The target is an immunity protein 40 domain-containing protein from Selenomonas. Its binding site spans several beta strands and nearby loops, with a mix of nonpolar, polar and acidic residues.

Target sequence: MKKIEIPSDMMKIAISLKSFGIDGCAWRARDALAVISYLSEQNAVILGGDVYKIMGNQIGTAYAGWHYDPITTKSARENIRVGEEKAVAYIRHFLQRNGDDFIYAIVFQVFINDFCLETGY

The starting design is a 79-residue minibinder: METIEETLERKIKITLRLYGVKLTPEVKENEDGTVTITVTLESGEKVTLTVKAPKGPMQAKEYYRIVEAVVEEVLKRLQ

Folding the sequences together gives this model.
């Protein structure tokens, strides 16, 4: 079963959360949108995301995020499209209202009954 | 902007979903400054964790560890 690997050029611009004690990484808004588009093209459904605020040498929760519950009466392709649309709308709105001092960890699932690759925190 | 209760509920729900577990936690902030998280399994068994809620912005590390602890305990009970 093939796992999704995020391309190295996208990982290079990620902000590692490990220096803050979290296993994972996050992206600034425009980079997060590119990652979401890539994951959707790789047949991942975006289940949600978490917003963190960069606070000098620390990060904190922004008490913000979104989620999408896939709908069983929709096709996999349609669930992927709707999940992507919700994520994109959320991030664009958040960026417009709050500025670019935030990073986004993305939660997704490729094979509902198999392993999935999670990027985040 | 979410409350501490809403943030934890959302992330625990999503994280459980990744493991095929469709349960929603109940999260309540207590008067003593702790947060109690309860997940009721389909068997009726309750998985409960009470942790200190940090004042001000929740440190991302502590948020991450709380979510992992709850999810790990639920998954152990479902084995």
């Amino acid at each position: 079963m093939k796992k999704i690997e995020i391309p190295s050029d996208m990982m290079k611009i990620a902000i590692s959360l490990k220096s803050f004690g979290i296993d994972g990484c996050a992206w600034r808004a425009r980079d997060a949108l590119a990652v979401i588009s890539y994951l959707s093209e790789q047949n991942a459904v975006i289940l949600g995301g978490d917003v963190y605020k960069i606070m000098g040498n620390q990060i904190g929760t922004a008490y913000a995020g979104w989620h999408y519950d896939p709908i069983t009466t929709k096709s996999a392709r349609e669930n992927i499209r709707v999940g992507e649309e919700k994520a994109v709308a959320y991030i664009r709105h958040f960026l417009q209202r709050n500025g670019d001092d935030f990073i986004y960890a993305i939660v997704f699932q490729v094979f509902i009954n198999d392993f999935c690759l999670e990027t985040g925190y | 902007m979410e409350t501490i209760e809403e943030t934890l509920e959302r992330k625990i729900k999503i994280t459980l979903r990744l493991y095929g577990v469709k349960l929603t936690p109940e999260v309540k902030e207590n008067e003593d400054g702790t947060v109690t998280i309860t997940v009721t399994l389909e068997s009726g068994e309750k998985v409960t964790l009470t942790v200190k809620a940090p004042k001000g912005p929740m440190q991302a590390k502590e948020y991450y560890r709380i979510v992992e602890a709850v999810v790990e305990e639920v998954l152990k009970r479902l084995q």

All structures and outcomes here come from computational prediction and assessment of the interface, not from measurement. Each candidate makes one substitution in the binder and is compared with the running best, initially the starting design.

Y63R, in helix 2, ranks far lower. Binder Tyr63 has no consistent contact with the target at this stage, and the arginine variant cannot be placed reliably, so contacts do not explain the result. The ring may help support the binder's own fold.

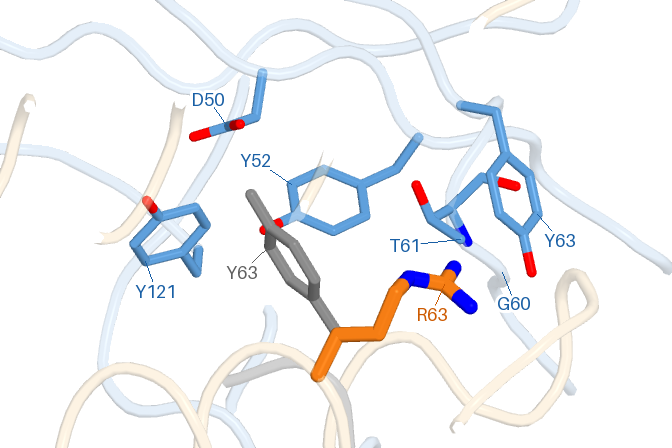
Y63R is laid onto the earlier design's pose near target Asp50, Tyr52 and Thr61, with the old side chain gray, the new one orange and target residues blue. Throughout, dashed lines are the polar contacts of just the one model drawn; the text goes by what most predictions agree on, which may be fewer bonds.

With R10N, in helix 1, the modelled interface deteriorates sharply. Binder Arg10 forms a salt bridge with target Asp50, hydrogen bonds to the backbone of Gly49 and Ala64, and lies against Gly65 and Trp66. The variant has no dependable binding mode, plausibly because a short, neutral asparagine cannot reproduce that network.

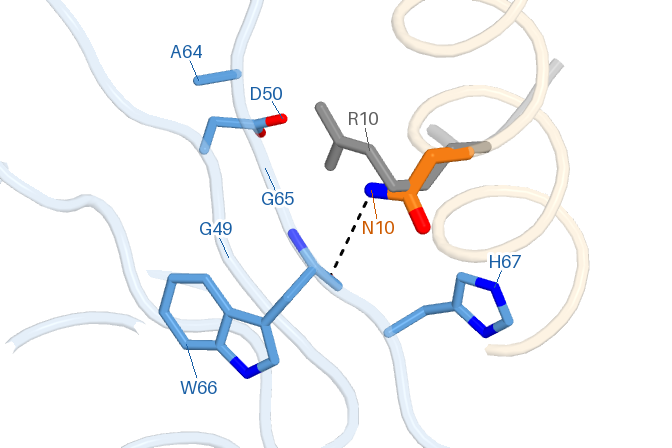
R10N is shown with target Gly49, Asp50, Ala64 and Trp66.

K11L, next along the helix, is predicted to destabilize the complex severely. Binder Lys11 rests against target Asp50 and pairs with its charge. Leucine cannot make that salt bridge, which may be why the prediction settles on no clear arrangement.

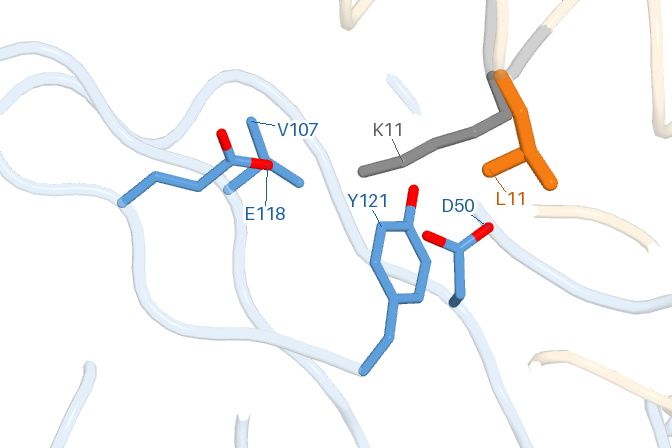
K11L is overlaid on the earlier design's pose beside target Asp50 and Val107.

L18M, also in helix 1, improves predicted binding and becomes the running best. Binder Leu18 touches target Leu47, Val107 and Gln109, with a backbone hydrogen bond to Gln109, whereas Met18 keeps only Val107. Elsewhere, binder Ile14 gains target Gly48, and binder Met58 meets target Gln58. The local losses do not explain an improvement, but flexible methionine may let the rest of the binder settle better.

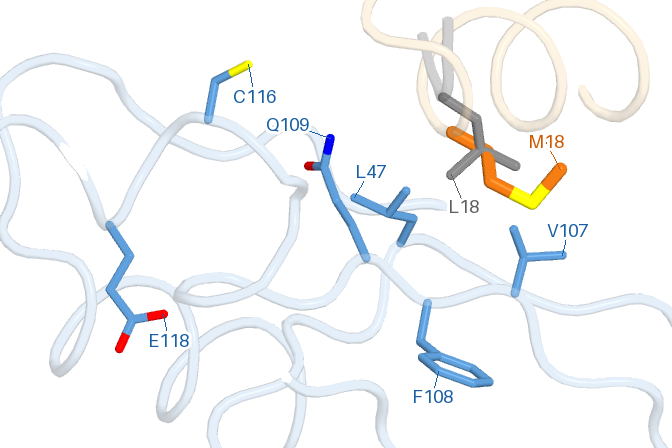
L18M appears with target Leu47, Val107 and Gln109.

R10N, now on the Met18 background, ranks far lower. Binder Arg10 still ties target Asp50 to the surrounding backbone in the running best, and without it the binder again cannot be positioned with confidence.

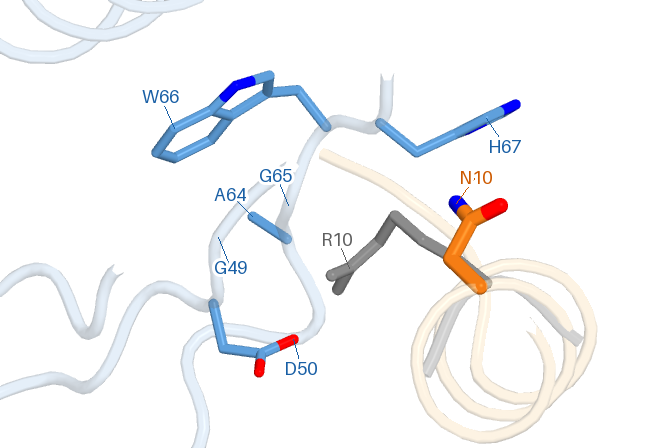
R10N is drawn among target Gly49, Asp50, Gly65 and Trp66.

For I14R, in helix 1, predicted binding is greatly reduced. Binder Ile14 sits against target Gly48, His67 and Val107. Arginine keeps His67 and Val107 and adds a salt bridge to Asp50 and a hydrogen bond to the Gly49 backbone, while binder Met1 leaves target Tyr63. The new bonds look attractive, but binder Arg10 already uses those partners, so competition and crowded positive charge are a possible cost.

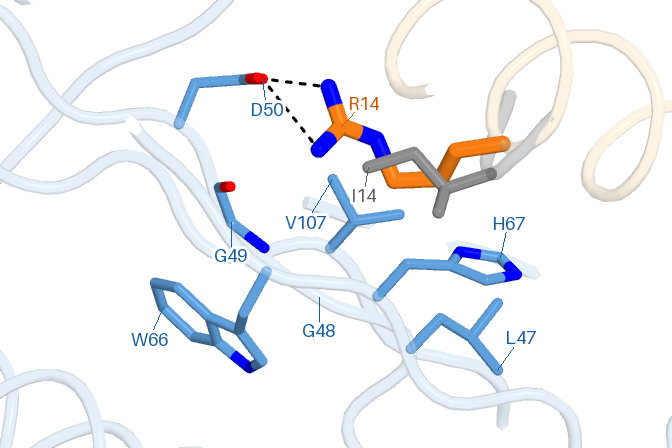
I14R is shown with target Gly49, Asp50, His67 and Val107.

A60I, in helix 2, improves the modelled interface greatly and is carried forward with L18M. Binder Ala60 touches target Tyr52, Ile59 and Gly60. Isoleucine retains these, reaches Leu17, Phe20 and Ile22, and makes a backbone-to-backbone hydrogen bond with Ile59. It appears to fill a hydrophobic pocket that alanine leaves partly empty. Farther away, binder Ile4 and Thr7 meet target Tyr63 and binder Arg10 gains target His67, though some contacts go, including binder Lys61 with target Gly21.

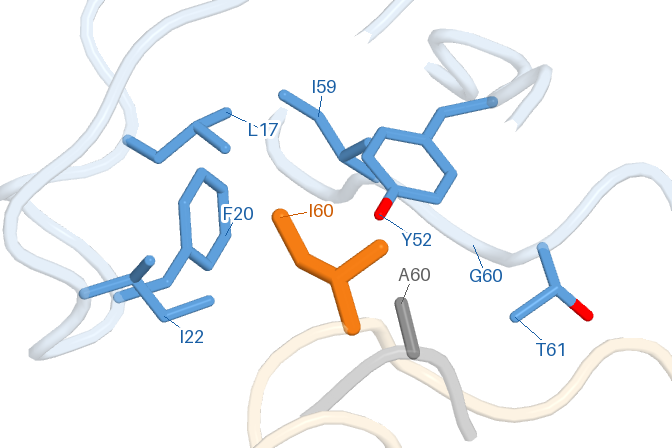
A60I appears with target Leu17, Phe20, Ile22, Tyr52 and Ile59.

I14V leaves predicted binding essentially unchanged, so Ile14 stays. Valine preserves the contacts with target His67 and Val107 and trades Gly48 for Leu47. A slightly smaller branched side chain seems to cover this patch about equally well.

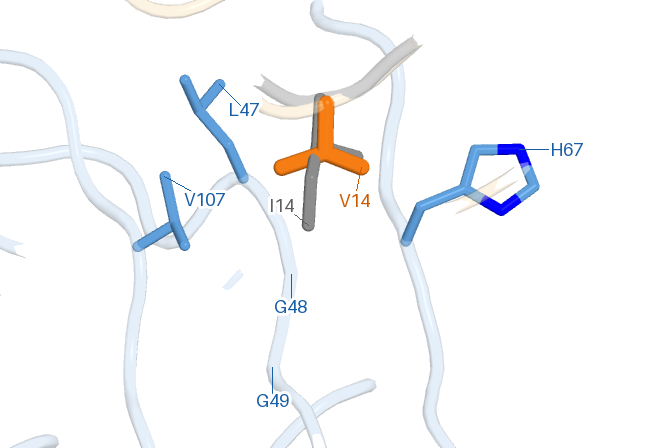
I14V is drawn beside target Leu47, Gly48, His67 and Val107.

Y64K, in helix 2, ranks lower. Binder Tyr64 lies against target Ile22 and Tyr52 and hydrogen bonds to the latter. Lysine keeps only Ile22, and the backbone bond from binder Arg17 to target Gln109 also disappears. A flexible, charged chain is probably a poor replacement for a ring on this largely nonpolar surface.

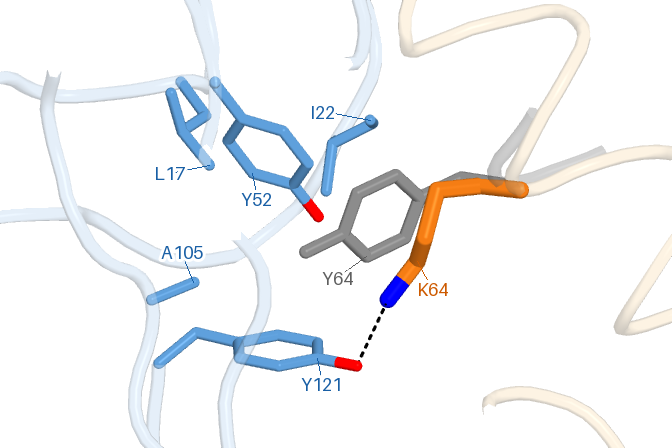
Y64K is shown with target Leu17, Ile22 and Tyr52.

When K11L is made with Met18 and Ile60 in place, the modelled interface deteriorates markedly. Leucine still touches target Asp50, but the salt bridge is gone, suggesting a penalty for covering a carboxylate with a nonpolar group. Contacts also shift: binder Ile4 and Thr7 lose target Tyr63, while binder Pro57 picks it up.

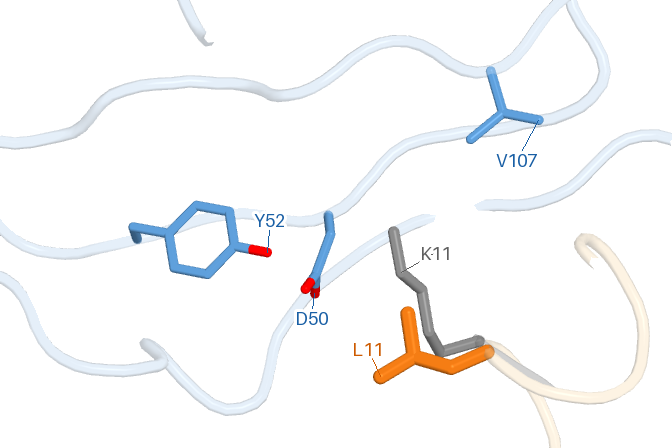
K11L appears beside target Asp50, Tyr52 and Val107.

R10H is predicted to destabilize the complex strongly. Histidine retains the packing against target Gly65, Trp66 and His67 and the bond to the Gly49 backbone, and swaps the Ala64 backbone bond for one to Trp66. The salt bridge with Asp50 becomes a hydrogen bond. With so much preserved, the loss points to arginine's charge and reach.

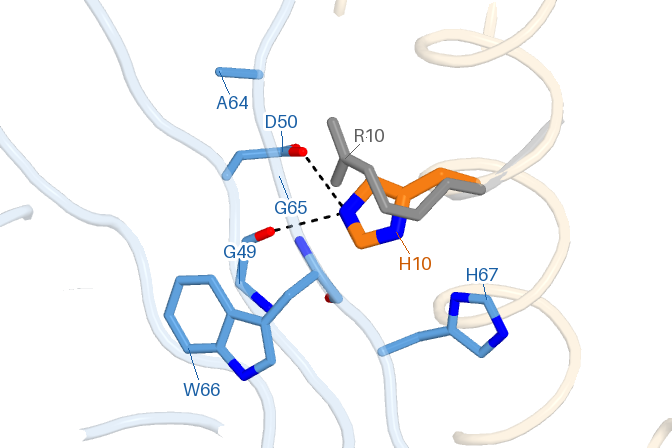
R10H is drawn with target Gly49, Asp50, Trp66 and His67.

K11R ranks higher and joins L18M and A60I in the running best. Arginine keeps lysine's packing and salt bridge with target Asp50, and also touches Val107 and hydrogen bonds to Tyr52. Its broad guanidinium group likely helps by serving Asp50 and Tyr52 together. Nearby, target Leu17 passes from binder Ile60 to binder Tyr64, and Ile60 loses target Gly60.

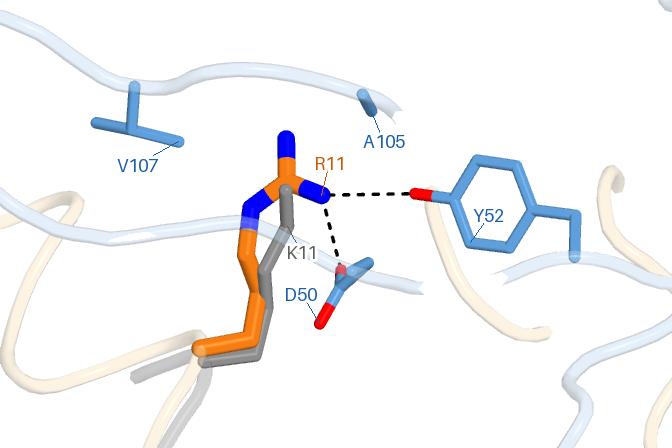
K11R is shown with target Asp50, Tyr52 and Val107.

I14T ranks about level and is not kept. Threonine holds isoleucine's contacts with target Leu47 and Val107, loses Gly48 and adds a hydrogen bond to His67. That gain may be offset elsewhere, as binder Arg11 leaves Val107 and binder Lys13 loses its salt bridge to target Asp69.

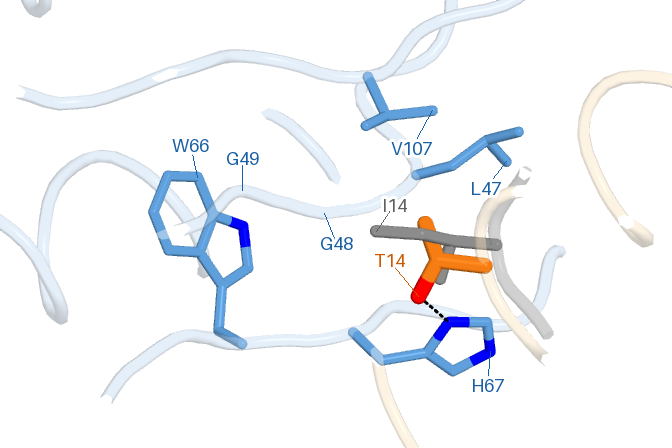
I14T appears among target Leu47, Gly48, His67 and Val107.

R10N, now next to binder Arg11, reduces predicted binding. Asparagine hydrogen bonds to target His67 and the backbone of Gly49 and Trp66, but lacks arginine's Asp50 salt bridge and its packing from Gly65 to His67. The penalty is milder than before, perhaps because the rest of the interface now holds the binder in place.

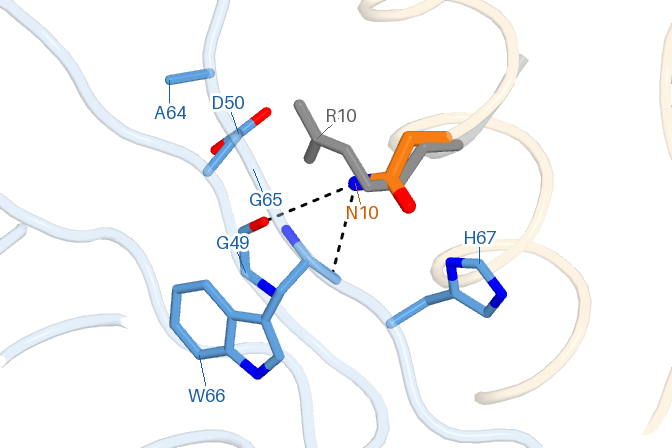
R10N is drawn with target Gly49, Asp50, Trp66 and His67.

R10Y ranks far lower. Tyrosine keeps only the contact with target His67, giving up arginine's salt bridge and backbone bonds. The binder's N-terminus also rearranges, with Glu2 leaving target Tyr63 and Ala64, and Met1 meeting target Gly65 and Trp66. Bulk alone apparently cannot replace the polar network.

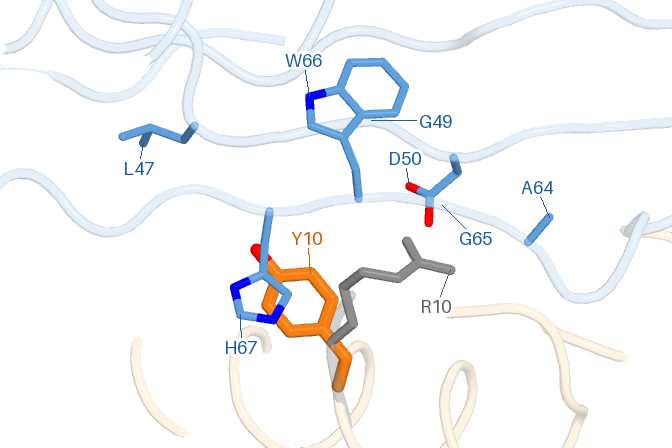
R10Y is shown with target Asp50, Ala64, Gly65 and His67.

With R17P, in helix 1, predicted binding falls steeply. Binder Arg17 lies against target Leu47, pairs with Asp69 and bonds through its backbone to Gln109. Proline retains only the backbone bond, while binder Arg11 loses target Val107 and binder Pro57 loses target Met55. Having no amide hydrogen, proline may also distort the helix.

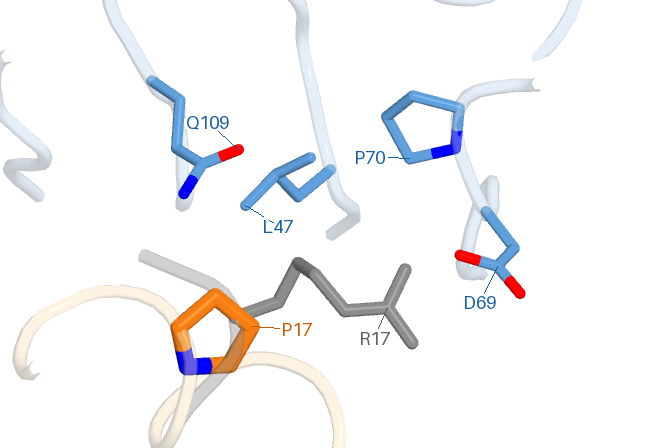
R17P appears beside target Leu47, Asp69, Pro70 and Gln109.

The best design overall carries K11R, L18M and A60I, ranks far above the start and has a confidently predicted interface.

Final sequence: METIEETLERRIKITLRMYGVKLTPEVKENEDGTVTITVTLESGEKVTLTVKAPKGPMQIKEYYRIVEAVVEEVLKRLQ

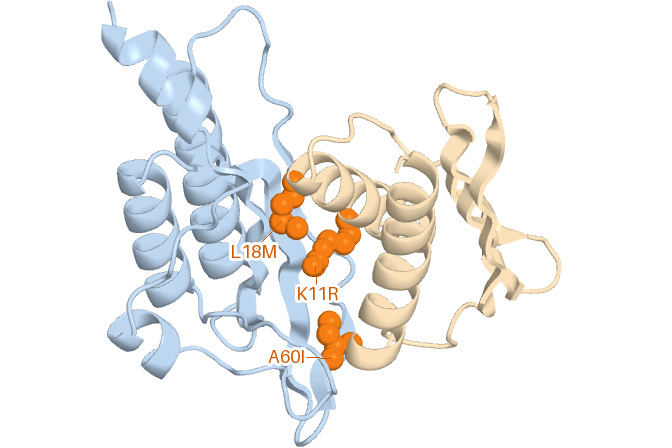
The whole final complex is shown with the target pale blue, the binder pale orange and the K11R, L18M and A60I side chains as orange spheres.

The predictions favor a binder that presents positive charge from helix 1 to target Asp50. Binder position 10 wants arginine, which also bonds to the target's backbone and outranks asparagine, histidine and tyrosine. Position 11 wants a cation too, with arginine ahead of lysine. Position 14 suits a compact beta-branched residue (isoleucine, valine or threonine) against target Val107, and methionine is preferred to leucine at 18. In the final model, binder Lys13 and Arg17 pair with target Asp69.

On helix 2, the predictions favor isoleucine at 60, in the pocket formed by target Phe20, Ile22, Tyr52 and Ile59, and tyrosines at binder positions 63 and 64, both of which end up against target Tyr52. They argue against removing the charge at binder position 10 or 11, adding an arginine at 14, exchanging either tyrosine for a basic residue, or placing proline at 17.